Designing a minibinder against a histone methyltransferase SET domain

The surface this binder covers is a patch of aromatic and polar side chains, formed where strands, loops and a short helical stretch meet. It belongs to the SET domain of the H3 lysine-4 specific histone-lysine N-methyltransferase from Kluyveromyces lactis. All structures and binding effects described here are predictions, and none has been measured.

Target sequence: KPVTFARSAIHNWGLYALEPIAAKEMIIEYVGESIRQPVAEMREKRYIKSGIGSSYLFRIDENTVIDATKRGGIARFINHCCEPSCTAKIIKVDGRKRIVIYALRDIGTNEELTYDYK

Starting binder, 89 residues: SKAERKRIAREMIESLGELIATVEKESGLKAGLDGLLEEARKSKDLAKIYRNLANDARRLLKAPNITEKTRSRLNNFLPVSEYLEKQAQ

The binder meets the target with helices 1 and 4. Helix 1 runs past target Thr4, Phe5, Arg7 and Trp13, while helix 4 lies against target Phe5, Trp13, Tyr56, Phe77 and their neighbours. Each candidate is made from the best design so far, called the parent sequence, and compared with it. All substitutions are in the binder.

1. What happens when Arg7Met in helix 1 is paired with Asn75His in helix 4? The candidate scores about level with the parent sequence and is not kept. Methionine cannot make the arginine's hydrogen bonds to target Thr4 and the Phe5 backbone, and binder Glu4 also loses its bond to Thr4. Where the asparagine simply rested on target Gly53, histidine lies along Gly51 to Gly53 and hydrogen-bonds to the backbone of these glycines. The gain may offset the loss.

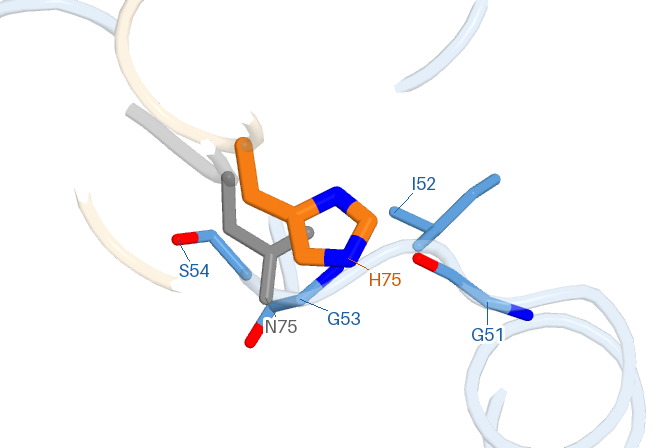
Asn75His beside target Gly51, Ile52, Gly53 and Ser54, with the old side chain in gray, the new one in orange and target residues in blue. These views use one predicted model apiece and draw its polar contacts as dashes; only those that persist from model to model count as bonds in the text.

2. How does the binder fare with Ile8Tyr in helix 1 and Tyr83Asn in helix 4? It scores far below the parent sequence, which stays. The original isoleucine only grazes the target, but the original tyrosine sits against target Phe5, Ile74 and Phe77. A small polar asparagine probably covers that hydrophobic patch poorly, although the candidate has no reliable predicted placement and either substitution could be responsible.

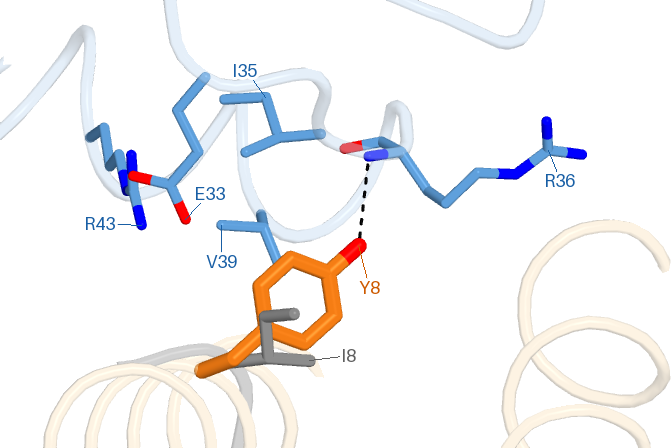
Ile8Tyr, with the old binder laid onto the new pose, near target Glu33, Ile35, Arg36, Val39 and Arg43.

3. Do Glu11Asp in helix 1 and Pro79Phe in helix 4 help? By the model, this candidate is far less likely to bind, and it is dropped. In the parent sequence, Glu11 leans on target Trp13, and Pro79 on target Tyr56 and Phe77. Aspartate has less reach and phenylalanine needs much more room, but the new complex is too uncertain to show which matters.

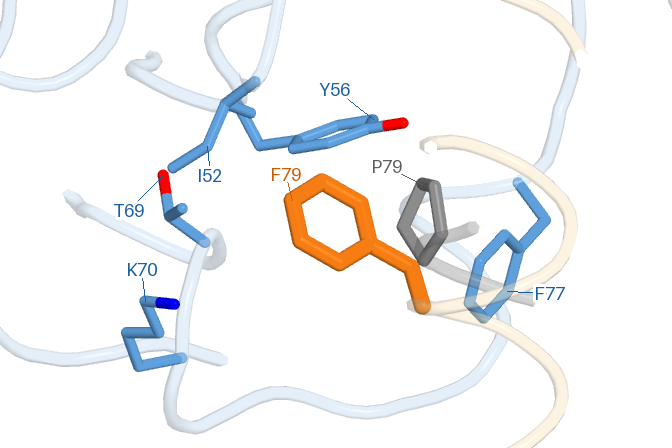
Pro79Phe among target Ile52, Tyr56, Thr69, Lys70 and Phe77.

4. What about Glu4Thr in helix 1 with Asn76Tyr in helix 4? The pair scores far below the parent sequence and is set aside. Binder Glu4 originally hydrogen-bonds to target Thr4, while Asn76 fits against target His11, Asn12 and Trp13 and bonds to the Trp13 backbone. A bulky ring is plausibly a poor replacement for that compact amide, though there is no dependable pose to confirm it.

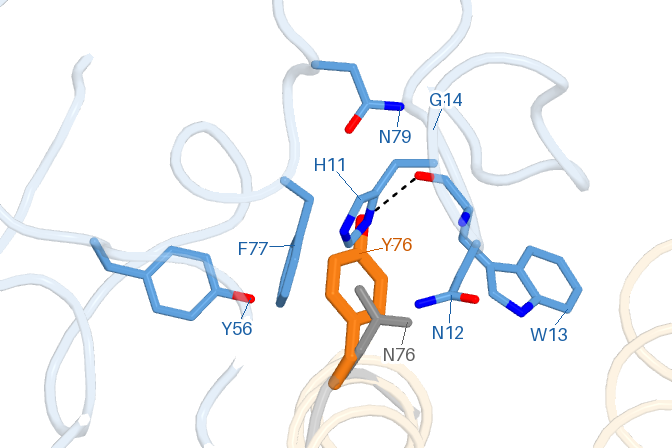
Asn76Tyr, with the old binder laid onto the new pose, near target His11, Asn12, Trp13 and Phe77.

5. Can the binder take Met12Gln in helix 1 together with Pro79Gly? The model rates it far less likely to bind, so the parent sequence stands. The substitutions put a polar amide where methionine met target Trp13 and remove the proline ring that met target Tyr56 and Phe77. Lost hydrophobic contact could explain the drop, but the new contacts cannot be read with confidence.

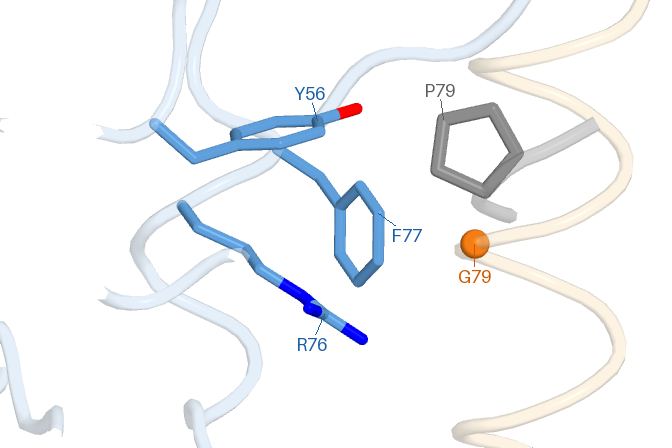
Pro79Gly beside target Tyr56, Arg76 and Phe77.

6. Where do Arg7Trp and Pro79Met leave the design? It scores about the same as the parent sequence, and neither is adopted. Tryptophan gives up the arginine's hydrogen bonds and only brushes target Phe5. Methionine keeps the proline's contacts with target Tyr56 and Phe77 and extends to Thr69. Binder Glu11 also leaves target Trp13 for a salt bridge with target Arg7, so gains and losses may balance.

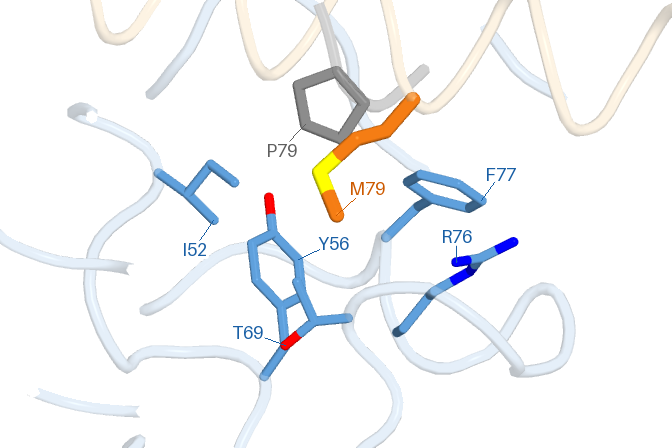
Pro79Met among target Ile52, Tyr56, Thr69, Arg76 and Phe77.

7. Does anything shift with Met12Leu and Pro79Val? The candidate is about as likely to bind, by the model, and the parent sequence is retained. Leucine takes over the methionine's contact with target Trp13, and valine the proline's with target Tyr56 and Phe77. Both sites seem to accept another hydrophobic side chain of similar size. Nearby, binder Ile8 gains contact with target Phe5, while Ser15 loses its hold on target Trp13.

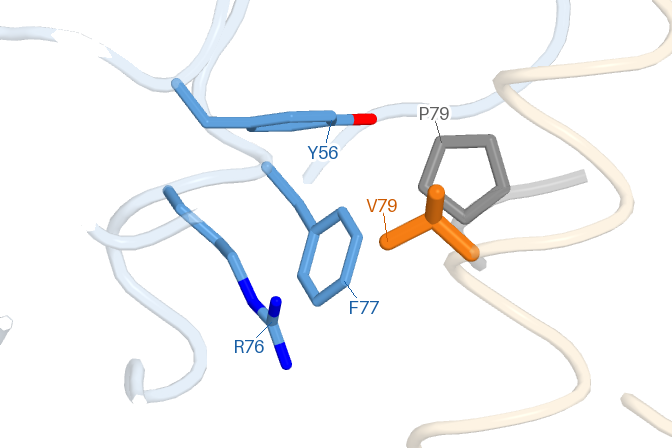
Pro79Val beside target Tyr56, Arg76 and Phe77.

8. What follows from Glu4Thr and Met12Trp in helix 1, plus Arg73Thr and Tyr83Trp in helix 4? The result scores far below the parent sequence and is discarded. Binder Arg73 has only a glancing contact to lose, with target Asn12, but Glu4 bonds to target Thr4, and Met12 and Tyr83 already sit against target aromatic rings. Tryptophans might crowd those sites. With no trustworthy placement, the cause remains open.

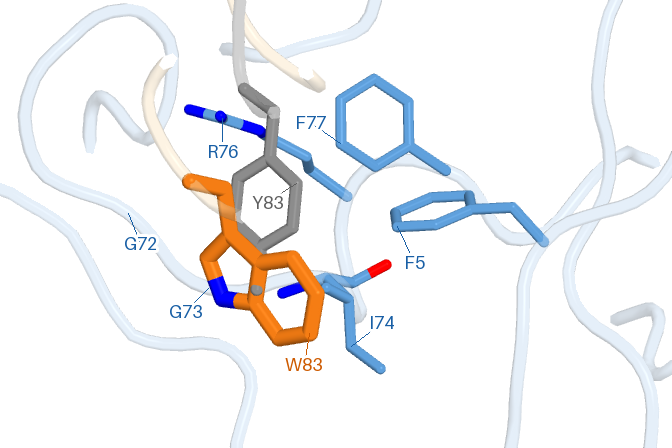
Tyr83Trp near target Phe5, Gly73, Ile74 and Phe77.

9. How do Glu4Thr and Arg7Asp in helix 1 combine with Ser72Asn and Asn76Phe in helix 4? Binding becomes far less likely, by the model, and none is carried forward. Binder Ser72 only skims target His11, whereas the other replaced residues supply hydrogen bonds to target Thr4 and the backbones of Phe5 and Trp13. The new pose is unresolved, but disturbing these bonds on both helices at once is a plausible cause.

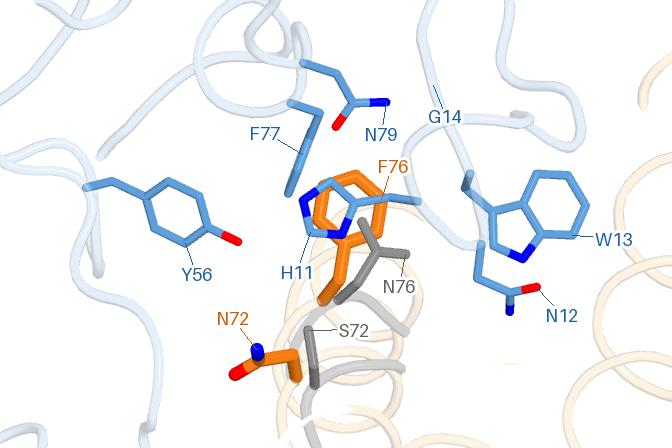
Asn76Phe and Ser72Asn near target His11, Asn12, Trp13, Tyr56 and Phe77.

10. What is the effect of Glu4Leu, Ser15Leu and Leu19Asn in helix 1, together with Ser72Leu? This candidate scores far below the parent sequence, which is kept. Binder Leu19 and Ser72 lie at the fringe of the interface, while Glu4 and Ser15 hydrogen-bond to target Thr4 and Trp13, respectively. Leucine side chains cannot make such bonds, which may be part of why no convincing complex emerges.

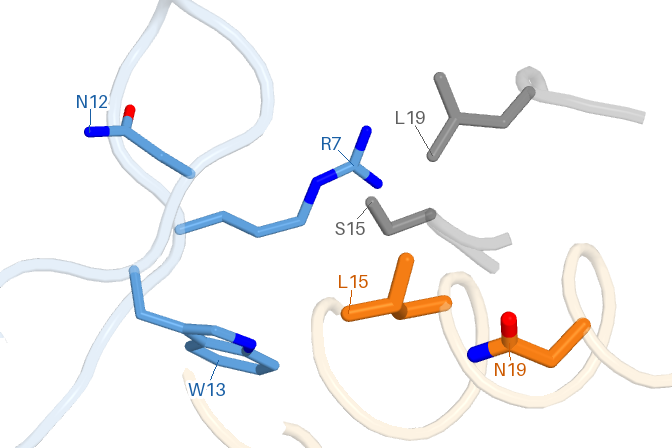
Ser15Leu and Leu19Asn beside target Arg7, Asn12 and Trp13.

11. And if Glu4Leu comes with Tyr83Ser? The model finds binding far less likely, and the pair is rejected. Leucine cannot reproduce the glutamate's bond to target Thr4, and serine is probably too small to cover target Phe5, Ile74 and Phe77 as tyrosine does. This reading rests on the old contacts, since the candidate's position is uncertain.

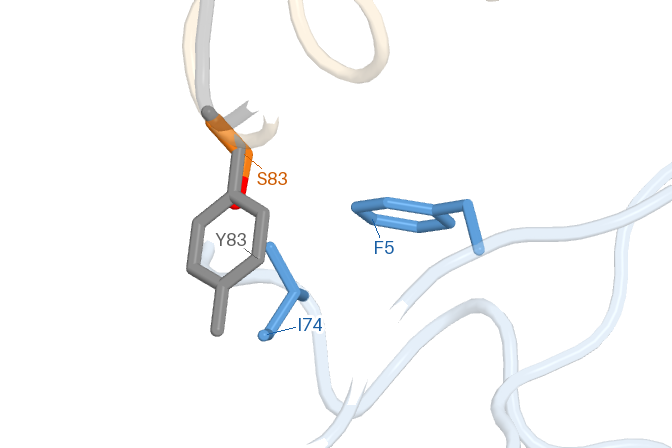
Tyr83Ser, with the old binder laid onto the new pose, near target Phe5 and Ile74.

12. How does Glu4Tyr perform alongside Val80Ile in helix 4? The candidate scores above the parent sequence and replaces it. Tyrosine trades the hydrogen bond to target Thr4 for packing against target Leu18. Isoleucine, one carbon larger than valine, keeps target Phe5 and Phe77 and also reaches Trp13. Added hydrophobic contact may outweigh the lost bonds, which include that from binder Arg7 to the target Phe5 backbone, but neither substitution can be credited alone.

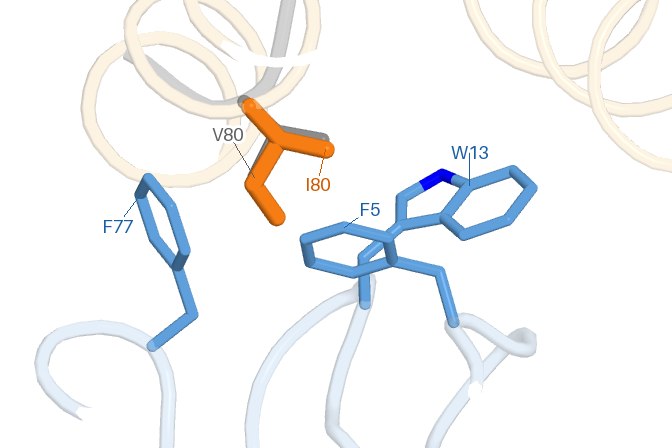
Val80Ile among target Phe5, Trp13 and Phe77.

13. What do Ser15Asp and Asn75Lys bring? By the model, the binder is more likely to bind, and it becomes the parent sequence. Aspartate preserves the serine's hydrogen bond to target Trp13 and adds packing and a salt bridge with target Arg7. Lysine gives up the asparagine's contact with target Gly53 and hardly reaches Gly51. The new charge pair is the likelier explanation, although it is not tested separately.

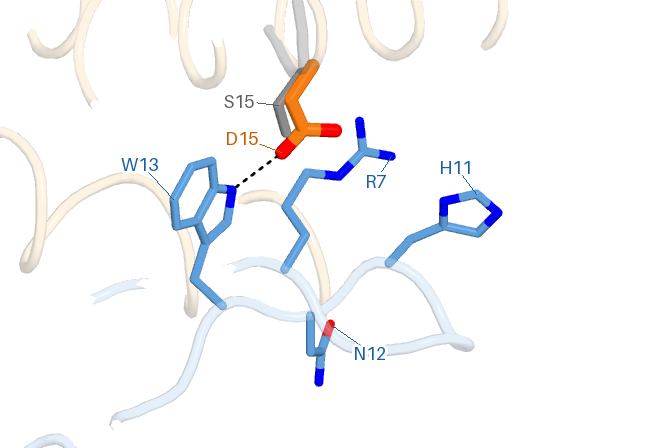
Ser15Asp beside target Arg7, His11, Asn12 and Trp13.

14. Where does Leu46Glu in helix 3 lead when joined by Pro79Ala, Ile80Val and Gln87Glu in helix 4? The candidate scores about even with the parent sequence and is not taken up. Alanine touches target Tyr56 and Phe77, whereas the proline at this stage touches only Phe77. Valine gives back the isoleucine's contact with target Trp13. Binder positions 46 and 87 make no lasting target contact before or after.

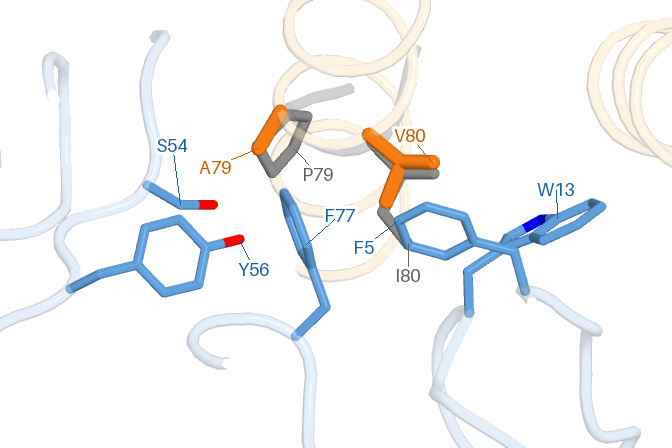
Ile80Val and Pro79Ala among target Phe5, Trp13, Ser54, Tyr56 and Phe77.

15. What if Ile80Val and Gln87Glu come instead with Gly17Ala in helix 1 and Gly32Asp in a loop? The modelled likelihood of binding is essentially unchanged, so the parent sequence remains. Of these binder positions, only 80 steadily engages the target, and valine again keeps target Phe5 and Phe77 while losing Trp13. This suggests that the isoleucine's extra reach is dispensable.

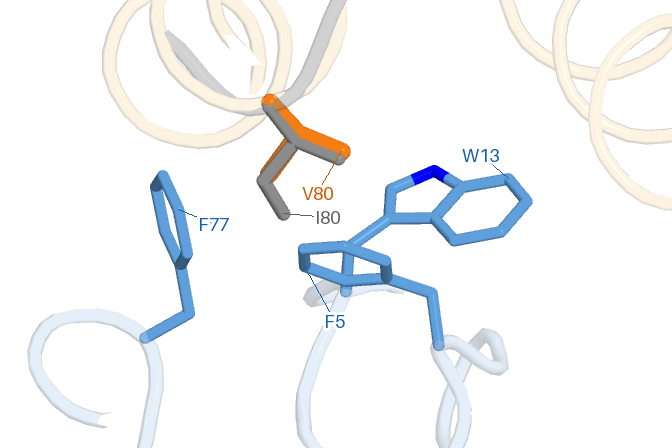
Ile80Val beside target Phe5, Trp13 and Phe77.

16. How do Tyr4Glu and Ala21Lys in helix 1 fare with Pro79Ala and Ile80Val? The combination scores above the parent sequence and takes its place. The tyrosine by now only grazes target Thr4. Glutamate restores the hydrogen bond there, and binder Arg7 regains its bond to the target Phe5 backbone. Binder Ala79 and Val80 behave as in candidate 14, and position 21 has no stable target contact either way. Since candidate 14 scores level, the restored bonds may make the difference, though the two also differ away from the interface.

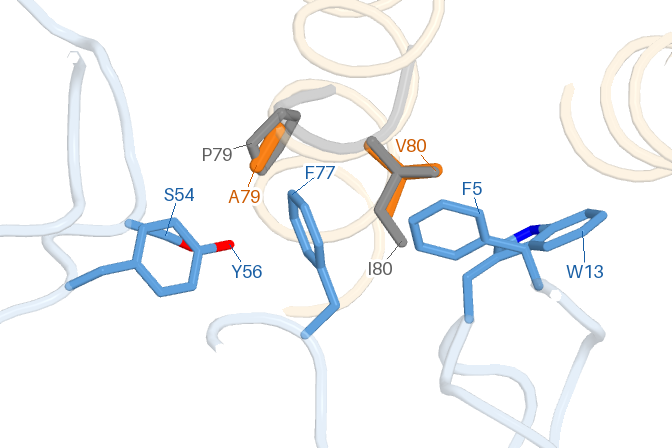
Ile80Val and Pro79Ala with target Phe5, Trp13, Ser54, Tyr56 and Phe77.

17. What comes of Lys21Pro with Ala79Gly? The candidate scores on a par with the parent sequence, which is retained. Binder position 21 still makes no steady contact. Glycine loses the alanine's packing against target Tyr56 and scarcely meets Phe77, while binder Glu4 and Lys75 pick up contacts with target Leu18 and Gly51, respectively. Glycine is thus tolerated here, so the drop in candidate 5 may owe more to Met12Gln or to the different surrounding sequence.

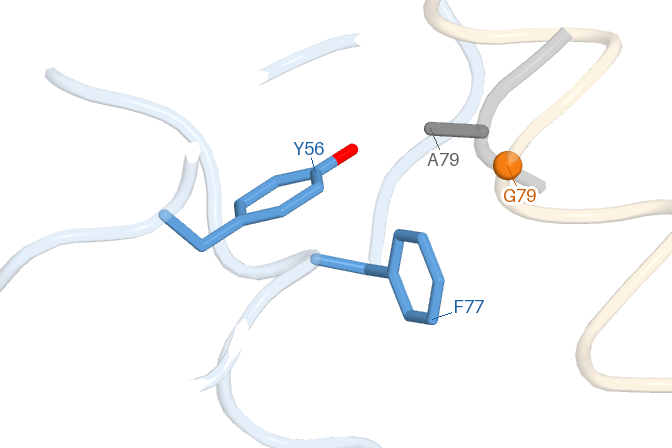
Ala79Gly beside target Tyr56 and Phe77.

The best design overall is candidate 16, which scores far above the starting binder and has a confidently predicted interface. It carries Ser15Asp, Ala21Lys, Asn75Lys and Pro79Ala, with positions 4 and 80 back at their original residues.

Final binder: SKAERKRIAREMIEDLGELIKTVEKESGLKAGLDGLLEEARKSKDLAKIYRNLANDARRLLKAPNITEKTRSRLKNFLAVSEYLEKQAQ

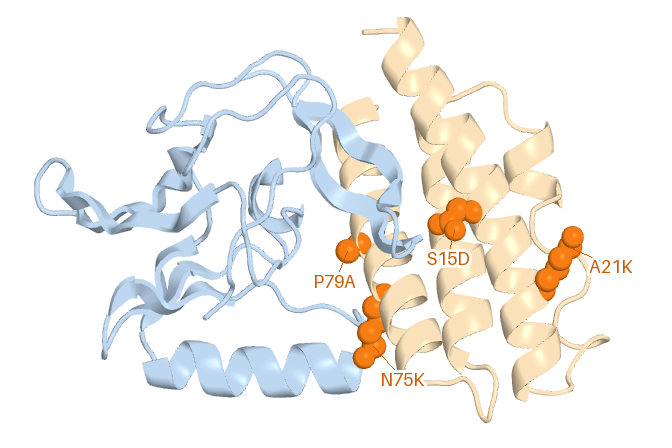
The whole final complex, with the target in pale blue, the binder in pale orange and the side chains that differ from the start as orange spheres.

Against this target, the predictions favor a hydrophobic centre bordered by well-placed polar groups. In the centre, binder Ile8, Glu11 and Met12 cover target Trp13, while Val80, Tyr83 and Leu84 gather around target Phe5, with Val80 and Tyr83 also meeting Phe77. Methionine or leucine suits position 12, and valine or isoleucine suits 80. Position 79, facing target Tyr56 and Phe77, accepts alanine, proline, valine or methionine, and glycine in one setting.

At the border, the predictions favor acidic side chains at binder positions 15 and 18 to pair with target Arg7, and asparagine at 76 to bond with the target Trp13 backbone. Binder Glu4 and Arg7 supply hydrogen bonds around target Thr4 and Phe5 in the best design, though each can be replaced in some combinations. The predictions argue against replacing binder Tyr83, placing aromatic rings at 8, 12, 76 or 79, making position 12 polar, or removing several hydrogen-bonding side chains together. Each of these cautions comes from combined substitutions, so none is established for a single position alone.